Scientist: This site mixes oily and aromatic side chains with acids and lysines, much of it on exposed strands. How does a binder cover the greasy parts without burying a charge unpaired? The target is a DUF4348 domain-containing protein from Balneolaceae, and the binder is a nanobody, each numbered sequentially along its chain.

Target: MRYFPIIILILFQTATAQTSDGTEVIQAVLDADQIENYLHLDLPERTPLYLLKNKFVDETVDLSVKGQKVLLIEEESDSVKNYIQFLDLDIGEDKAEFELYYKMENMLIKGRLKRLDGQWQVDAIEDIIEF

Starting nanobody: EVQLAESGGGLVEPGGSLRLSCAASGRISDDISMGWGRQAPGKQRELVATILKYDFKAYVDSVKGRFTISRDNAKNTVYLQMNSLKPEDTAVYYCNAGPRGSLFGGDPSWGQGTQVTVSS

The predicted pose of the binder on its target:
Amino acid sequence: MRYFPIIILILFQTATAQTSDGTEVIQAVLDADQIENYLHLDLPERTPLYLLKNKFVDETVDLSVKGQKVLLIEEESDSVKNYIQFLDLDIGEDKAEFELYYKMENMLIKGRLKRLDGQWQVDAIEDIIEF
Amino acid sequence: EVQLAESGGGLVEPGGSLRLSCAASGRISDDISMGWGRQAPGKQRELVATILKYDFKAYVDSVKGRFTISRDNAKNTVYLQMNSLKPEDTAVYYCNAGPRGSLFGGDPSWGQGTQVTVSS
Repeated sequence: MRYFPIIILILFQTATAQTSDGTEVIQAVLDADQIENYLHLDLPERTPLYLLKNKFVDETVDLSVKGQKVLLIEEESDSVKNYIQFLDLDIGEDKAEFELYYKMENMLIKGRLKRLDGQWQVDAIEDIIEF
Repeated sequence: EVQLAESGGGLVEPGGSLRLSCAASGRISDDISMGWGRQAPGKQRELVATILKYDFKAYVDSVKGRFTISRDNAKNTVYLQMNSLKPEDTAVYYCNAGPRGSLFGGDPSWGQGTQVTVSS
């Protein structure tokens, strides 16, 4: 333990590639044009955006879209409609897959990502189901 | 290749209930998406409900709160419980299995469907 350089401990917290990859993958999904176009963040009823906490999304995520912080909710709600629920998130070394539900649009989206030059990006949207 | 057979349709008064069943001729599992679609006379087929892996369920807005999709893997059966039926629910109801419960999946095996008629 170094003599009061807490900054180095913060670097150790980000050293777990799997935890960092989880947040980076989710951030890349939210930033993708194919997803962002459905969020309509320029409308008052579309901010703030929430994520539902579950086994894929916990309180350690720190996410933003278009400069606005993404907030967490603990459980499904009929009164909070502007939320995304990740239904599946499978992160490999250089490829990932996701499935999400966007409550505001009543929409299911499935897609995949690739890691290019150390950065995650959406490679394809495989399916969109709008109810 | 899963073969699907719908049953449970009929004539019912507005406000009534029906339970549709979809028997599968092969093992269904939590990994297989199942769904119900319907087609009213003169209209395009629409997705009504889907049940995904981990039992996530989604519905078209017009049936939310009235219809419930469920499955029983031990019986290889998917159900659609339809309550508070309205004349607008009149249609032939179809069940589907495949990736995402899609009505338009690769080689969709559509049964002949089951007629639901809601009439006073």

Colleague: The structures and outcomes here are all computed, with the interface assessed in prediction and nothing measured. Initially, the binder's CDR2 lies against the target's Leu87, Tyr101, Leu108 and Phe131, while CDR3 reaches toward its Glu99 and Asp127.

Scientist: The first trial is L52V+F56L+R100M. In CDR2, Leu52 contacts target Leu108, and Phe56 covers target Gln85, Leu87, Tyr101 and Leu108. In CDR3, Arg100 forms salt bridges with target Glu99 and Asp127.

Colleague: Predicted affinity decreases, so we keep the start. Val52 only grazes the target, Leu56 retains just Tyr101, and Met100 trades the salt bridges for packing. The smaller CDR2 side chains probably cover too little, though no mutation is isolated.

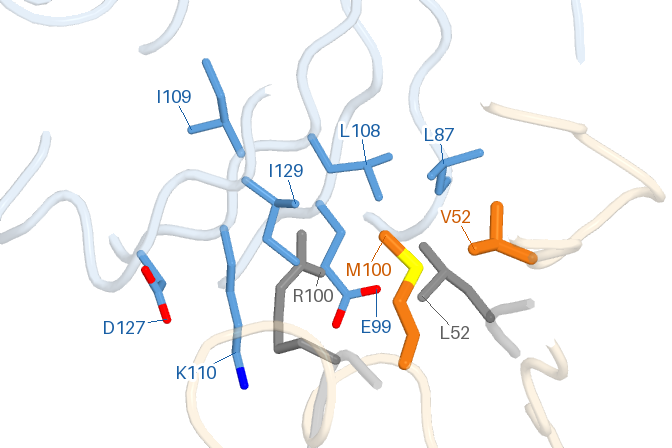
R100M and L52V near target Leu87, Glu99, Leu108 and Asp127, with old side chains gray, new ones orange and target residues blue. Here and below, any dashes link polar atoms that lie close in one sampled model; the text goes by what most predictions agree on, which may be fewer bonds.

Scientist: What about F104L? That CDR3 phenylalanine has no stable contact.

Colleague: It is predicted to boost binding and becomes the working design. Leu104 has no stable contact either, and binder Arg100 loses its bridge to target Glu99, so the contacts don't explain the gain.

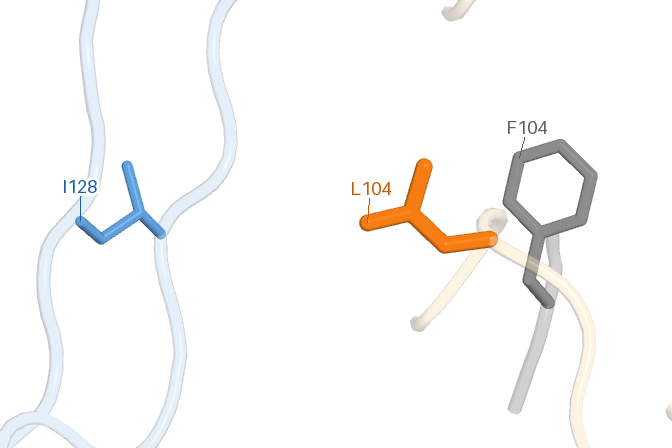
F104L beside target Ile128.

Scientist: Next is T50V+L52I+Y59Q, all in CDR2. Thr50 rests on target Phe131, Leu52 on target Leu108, and Tyr59's backbone hydrogen-bonds to target Asn106.

Colleague: Predicted affinity decreases, and we discard it. All those contacts persist, leaving the cause unclear. Isoleucine branches closer to the backbone than leucine, which might alter the fit.

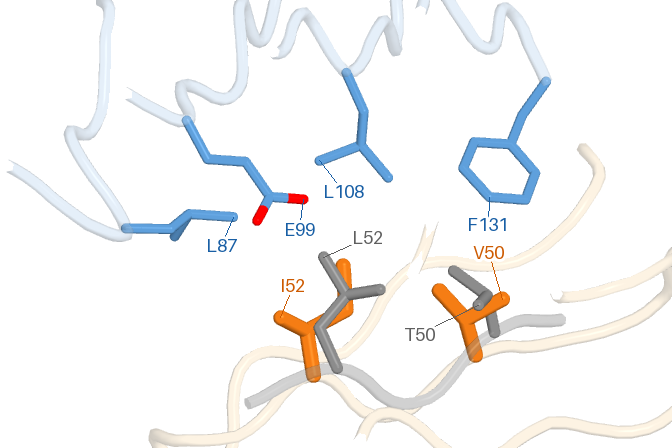
L52I and T50V near target Leu108 and Phe131.

Scientist: And Y54W+Y59V+R100Q? Tyr54 in CDR2 brushes target Lys55, Phe56, Leu87 and Asp88, Tyr59 has its backbone bond, and Arg100 now only skims target Glu126 and Asp127.

Colleague: Predicted affinity decreases sharply, so these are dropped. Trp54 still only brushes the surface, Val59 keeps the bond, and Gln100 has no lasting contact. Such modest changes don't account for so large a loss.

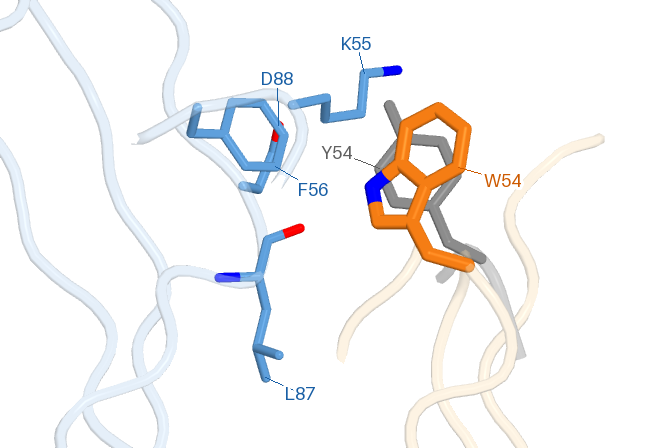
Y54W near target Lys55, Phe56, Leu87 and Asp88.

Scientist: Take F56Y+A58P+Y59F. Binder Phe56 covers the patch around target Tyr101, Ala58 touches target Phe131, and Tyr59 bonds to target Asn106.

Colleague: This is predicted to diminish binding greatly and is set aside. No reliable pose emerges. Proline may distort the backbone, or the added hydroxyl at 56 may fit poorly, but the effects can't be separated.

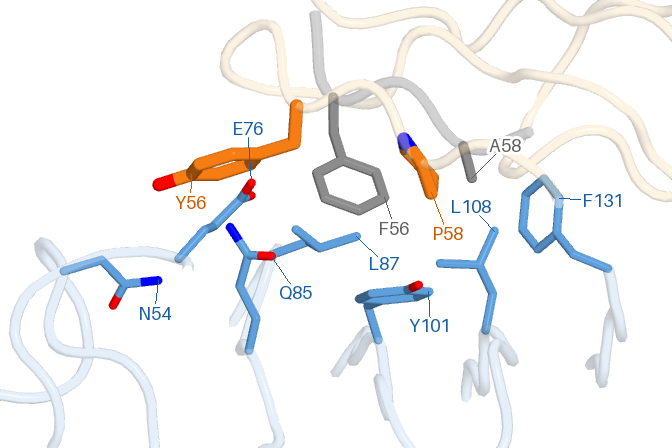
F56Y and A58P near target Gln85, Leu87, Tyr101, Leu108 and Phe131.

Scientist: How about F56Q+Y59T, replacing that same packing ring and backbone-bonded tyrosine?

Colleague: Predicted affinity decreases steeply, and the working design stands. Again the binding pose is uncertain. A polar amide is plausibly a poor cover for the target's Leu87 and Tyr101, although Thr59 may contribute.

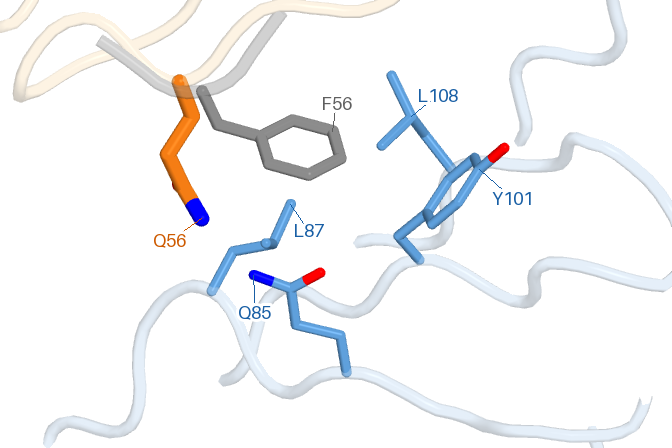
F56Q, laid onto the earlier design's pose, near target Gln85, Leu87, Tyr101 and Leu108.

Scientist: Now Y54D alone, changing the tyrosine that lightly touches target Lys55, Phe56, Leu87 and Asp88.

Colleague: Predicted affinity is essentially unchanged, and Tyr54 stays. Asp54 just grazes target Lys55. Since a small acid can replace a large ring, this position probably contributes little at this stage.

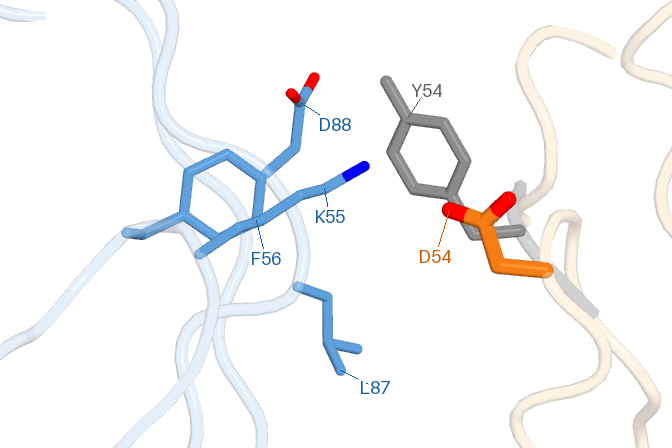
Y54D near target Lys55, Phe56, Leu87 and Asp88.

Scientist: Then D30S+A58V+P108L. Binder Asp30 in CDR1 and Pro108 in CDR3 make no persistent contacts, while Ala58 touches target Phe131.

Colleague: Predicted affinity increases, and all three enter the working design. Val58 reaches target Tyr101 and Leu108 as well as Phe131, while binder Phe56 gives up Leu108. Valine's extra methyl groups plausibly fill a hydrophobic gap. The other two still make no contact, but could share the credit.

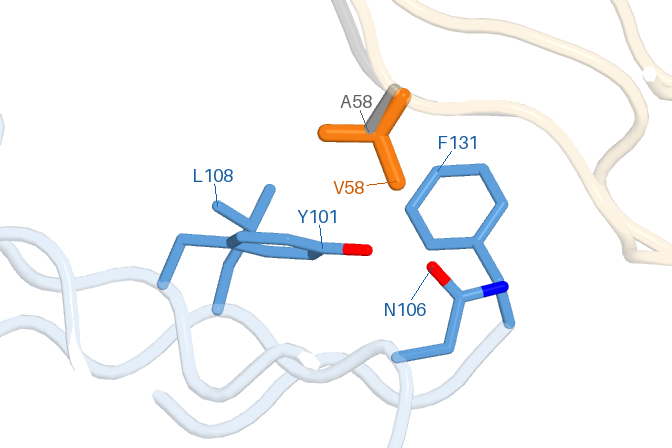
A58V among target Tyr101, Asn106, Leu108 and Phe131.

Scientist: What happens with V58H+Y59F+G101Y? Val58 sits in that hydrophobic cluster, Tyr59 bonds to target Asn106, and Gly101 in CDR3 skims target Glu126.

Colleague: The combination is predicted to diminish binding greatly, so we leave it. The pose shifts. His58 hydrogen-bonds to target Asn106, but Phe59 loses its bond, binder Leu47 and Thr50 leave target Phe131, and Leu52 leaves target Leu108. Added bulk at 58 or 101 may be prying the surfaces apart.

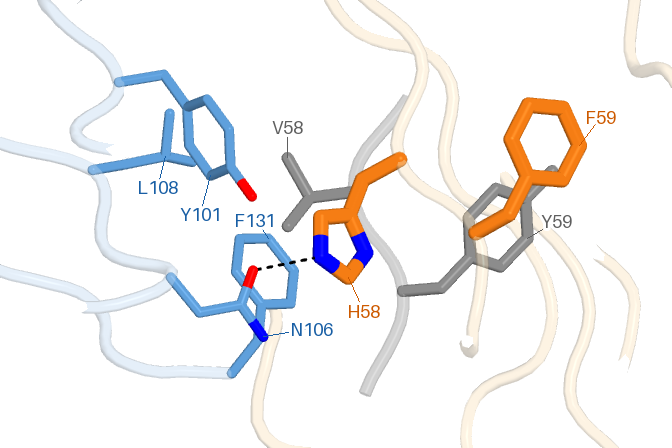
V58H and Y59F near target Tyr101, Asn106, Leu108 and Phe131.

Scientist: And G101S+S102A? These CDR3 residues lightly touch target Glu126 and Asp127, respectively.

Colleague: Predicted affinity decreases, and neither is kept. Both lose their contacts. Binder Arg100 gains a salt bridge to target Asp127, but Val58 slips off target Tyr101. The loop may need glycine's flexibility or serine's hydroxyl.

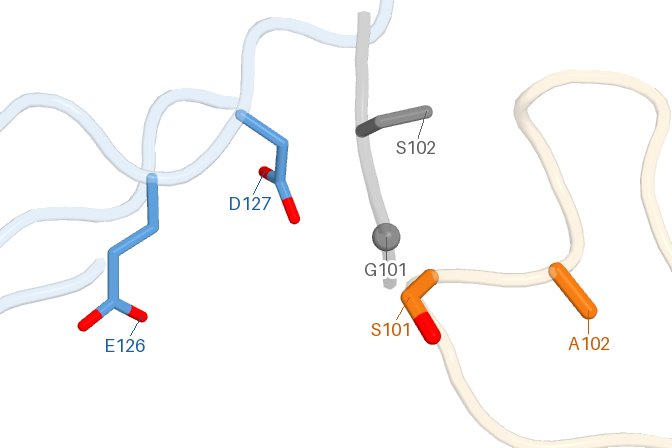
G101S and S102A near target Glu126 and Asp127.

Scientist: Consider F56L+G101S. Binder Phe56 now covers target Gln85, Leu87 and Tyr101, and Gly101 skims target Glu126.

Colleague: This is predicted to diminish binding and isn't retained. Leu56 misses Gln85, Ser101 grazes target Lys110, and Val58 loses target Leu108. Leucine is hydrophobic, but may lack the ring's useful breadth.

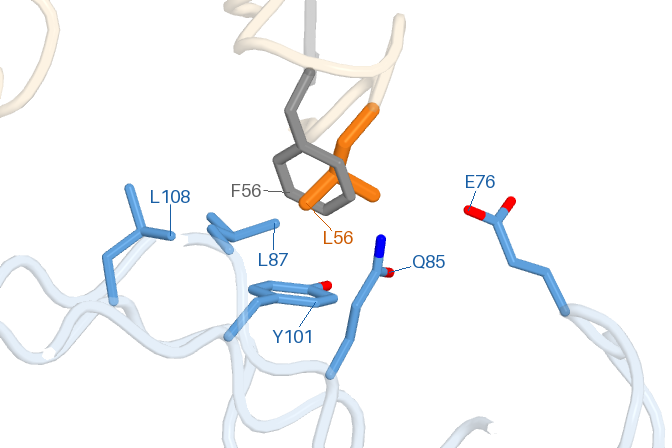
F56L near target Gln85, Leu87, Tyr101 and Leu108.

Scientist: Next, Y54M+F56E+L103F. Tyr54 brushes target Lys55, Leu87 and Asp88, Phe56 covers its usual patch, and Leu103 in CDR3 lies against target Asp127.

Colleague: Predicted affinity decreases markedly, so none is adopted. The binder docks differently, with Glu56 bridging to target Lys110 but close to the like charge of target Glu99. Met54 loses contact, and Phe103 skims target Ile128. A charge probably cannot substitute for the ring's packing.

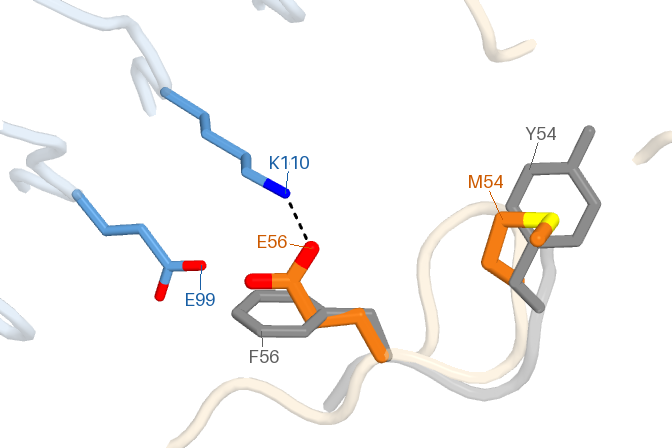
F56E and Y54M near target Glu99 and Lys110, with the old binder laid onto the new pose.

Scientist: What does L52W do alone? Leu52 rests on target Leu108.

Colleague: Predicted affinity decreases, and leucine stays. Trp52 keeps that contact and adds packing and a hydrogen bond with target Glu99, while binder Leu103 loses target Asp127. The bulky ring may disturb its neighbours, so extra contacts need not mean a better fit.

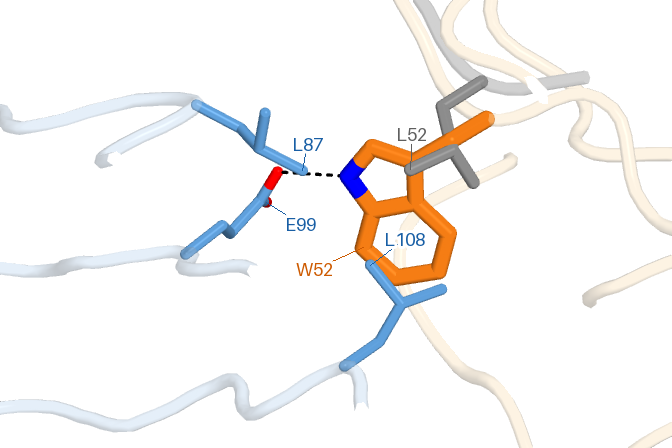
L52W near target Leu87, Glu99 and Leu108.

Scientist: And T50F+V58T? Both binder residues touch target Phe131, and Val58 also meets target Tyr101 and Leu108.

Colleague: The pair is predicted to diminish binding substantially and is dropped. Phe50 extends to target Ile129. Thr58 hydrogen-bonds to target Asn106 but loses Tyr101 and Leu108. Threonine is shaped like valine, so its polarity may be responsible, or Phe50 may crowd the site.

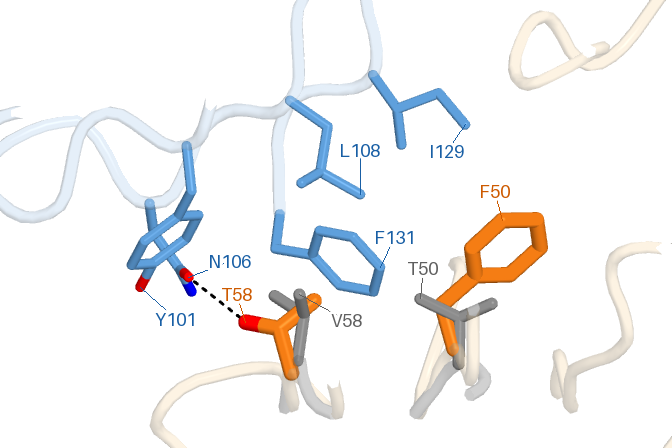
V58T and T50F near target Tyr101, Asn106, Leu108, Ile129 and Phe131.

Scientist: Now F56L+G101A, again changing the ring over target Gln85, Leu87 and Tyr101 and the glycine near target Glu126.

Colleague: Predicted affinity decreases, leaving the working design as it is. Ala101 grazes target Ile129. As with the serine version, Leu56 misses Gln85 and Val58 loses target Leu108. That suggests a cost from Leu56, though both versions also remove the glycine.

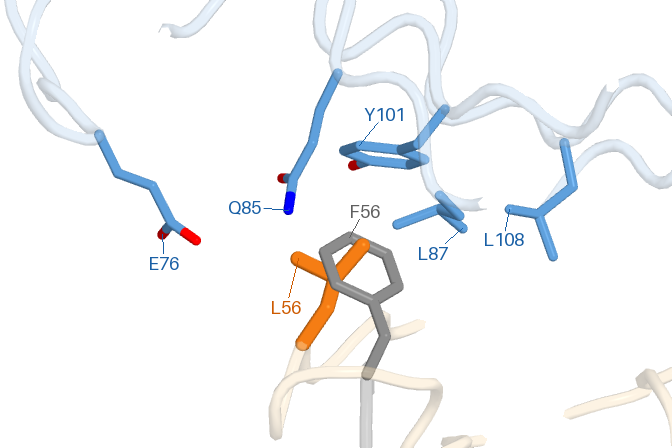
F56L beside target Gln85, Leu87, Tyr101 and Leu108.

Scientist: How about K57T+G98A? Neither Lys57 in CDR2 nor Gly98 in CDR3 has a stable contact.

Colleague: These are predicted to boost binding, and both are carried forward. Neither new residue engages the target. They might steady the loops, but the contacts offer no explanation.

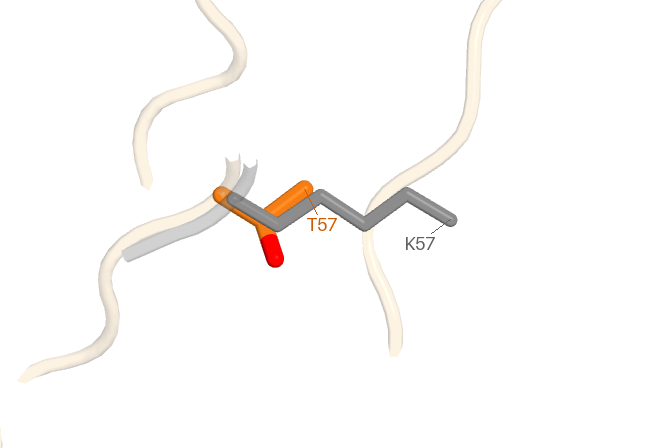
K57T, with no target residue close enough to draw.

Scientist: Then Y59R+S102P. Tyr59 has its backbone bond to target Asn106, and Ser102 lightly touches target Asp127.

Colleague: Predicted affinity decreases, so we keep the working design. Arg59 preserves the bond and Pro102 still grazes Asp127, but binder Leu103 loses its packing there. Proline may bend CDR3 unfavorably, or Tyr59's ring may support CDR2.

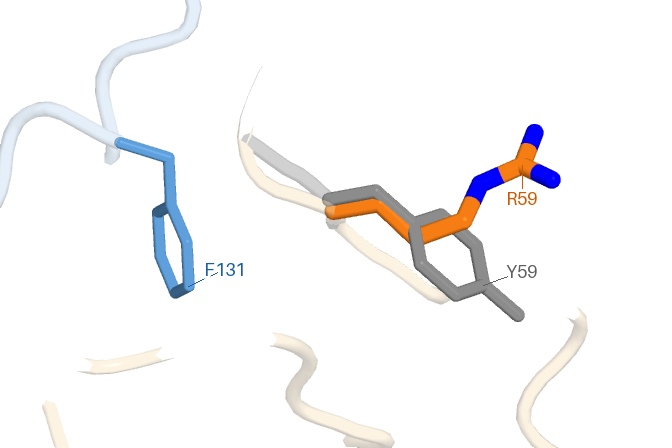
Y59R near target Phe131.

Scientist: And I32T+R100N+G105D? Ile32 in CDR1 and Arg100 now lack stable contacts, while Gly105 in CDR3 skims target Ile129.

Colleague: Predicted affinity increases, making this the working design. None of the new residues holds a contact, and binder Lys53 and Leu103 lose packing against target Asp88 and Asp127, respectively. An indirect effect on loop shape is possible, but the cause is unresolved.

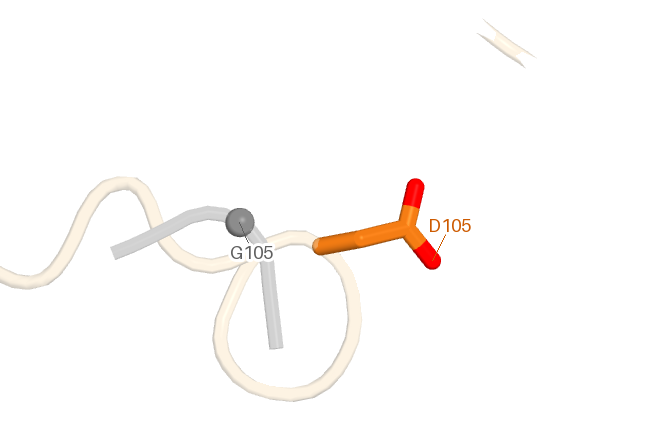
G105D, with no target residue near enough to be shown.

Scientist: Which design is best overall?

Colleague: That one, with a confidently modelled interface and far higher predicted affinity than the start. It carries D30S+I32T+K57T+A58V+G98A+R100N+F104L+G105D+P108L.

Final nanobody: EVQLAESGGGLVEPGGSLRLSCAASGRISSDTSMGWGRQAPGKQRELVATILKYDFTVYVDSVKGRFTISRDNAKNTVYLQMNSLKPEDTAVYYCNAAPNGSLLDGDLSWGQGTQVTVSS

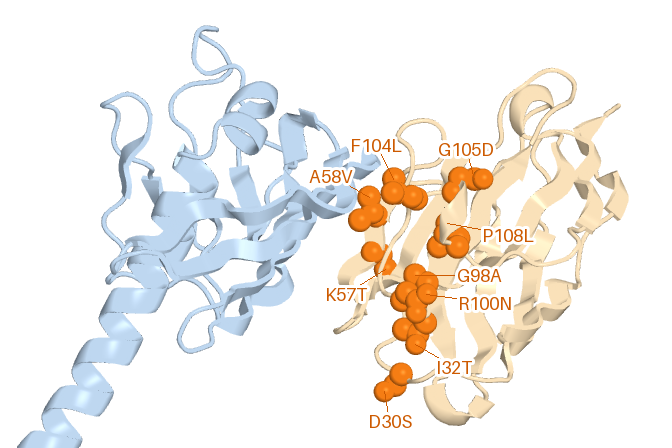
The final complex, with the target pale blue, the binder pale orange and side chains that differ from the start as orange spheres.

Scientist: So what does this target want from a binder?

Colleague: The predictions favor a closely fitted hydrophobic surface centred on CDR2. That means phenylalanine at binder position 56 over target Gln85, Leu87 and Tyr101, leucine at 52 against target Leu108, and valine at 58 among target Tyr101, Leu108 and Phe131. Thr50 and framework Leu47 and Val60 complete the cover of Phe131.

Polar contacts surround this core. Binder Lys53 pairs with target Asp88, while Tyr59's backbone and Asp61 bond to target Asn106. In CDR3, Gly101's backbone bonds to target Lys110, Ser102 and Leu103's backbone bond to target Asp127, and Leu103 and Leu104 cover target Ile129. Arg100's initial salt bridges appear dispensable.

The predictions disfavor tryptophan at 52. With less certainty, because these mutations come in combinations, they also disfavor bulk at 50, smaller or polar residues at 56, polar residues at 58, and replacing Tyr59, Gly101 or Ser102. Above all, they favor keeping the hydrophobic fit over trading it for an extra hydrogen bond or salt bridge.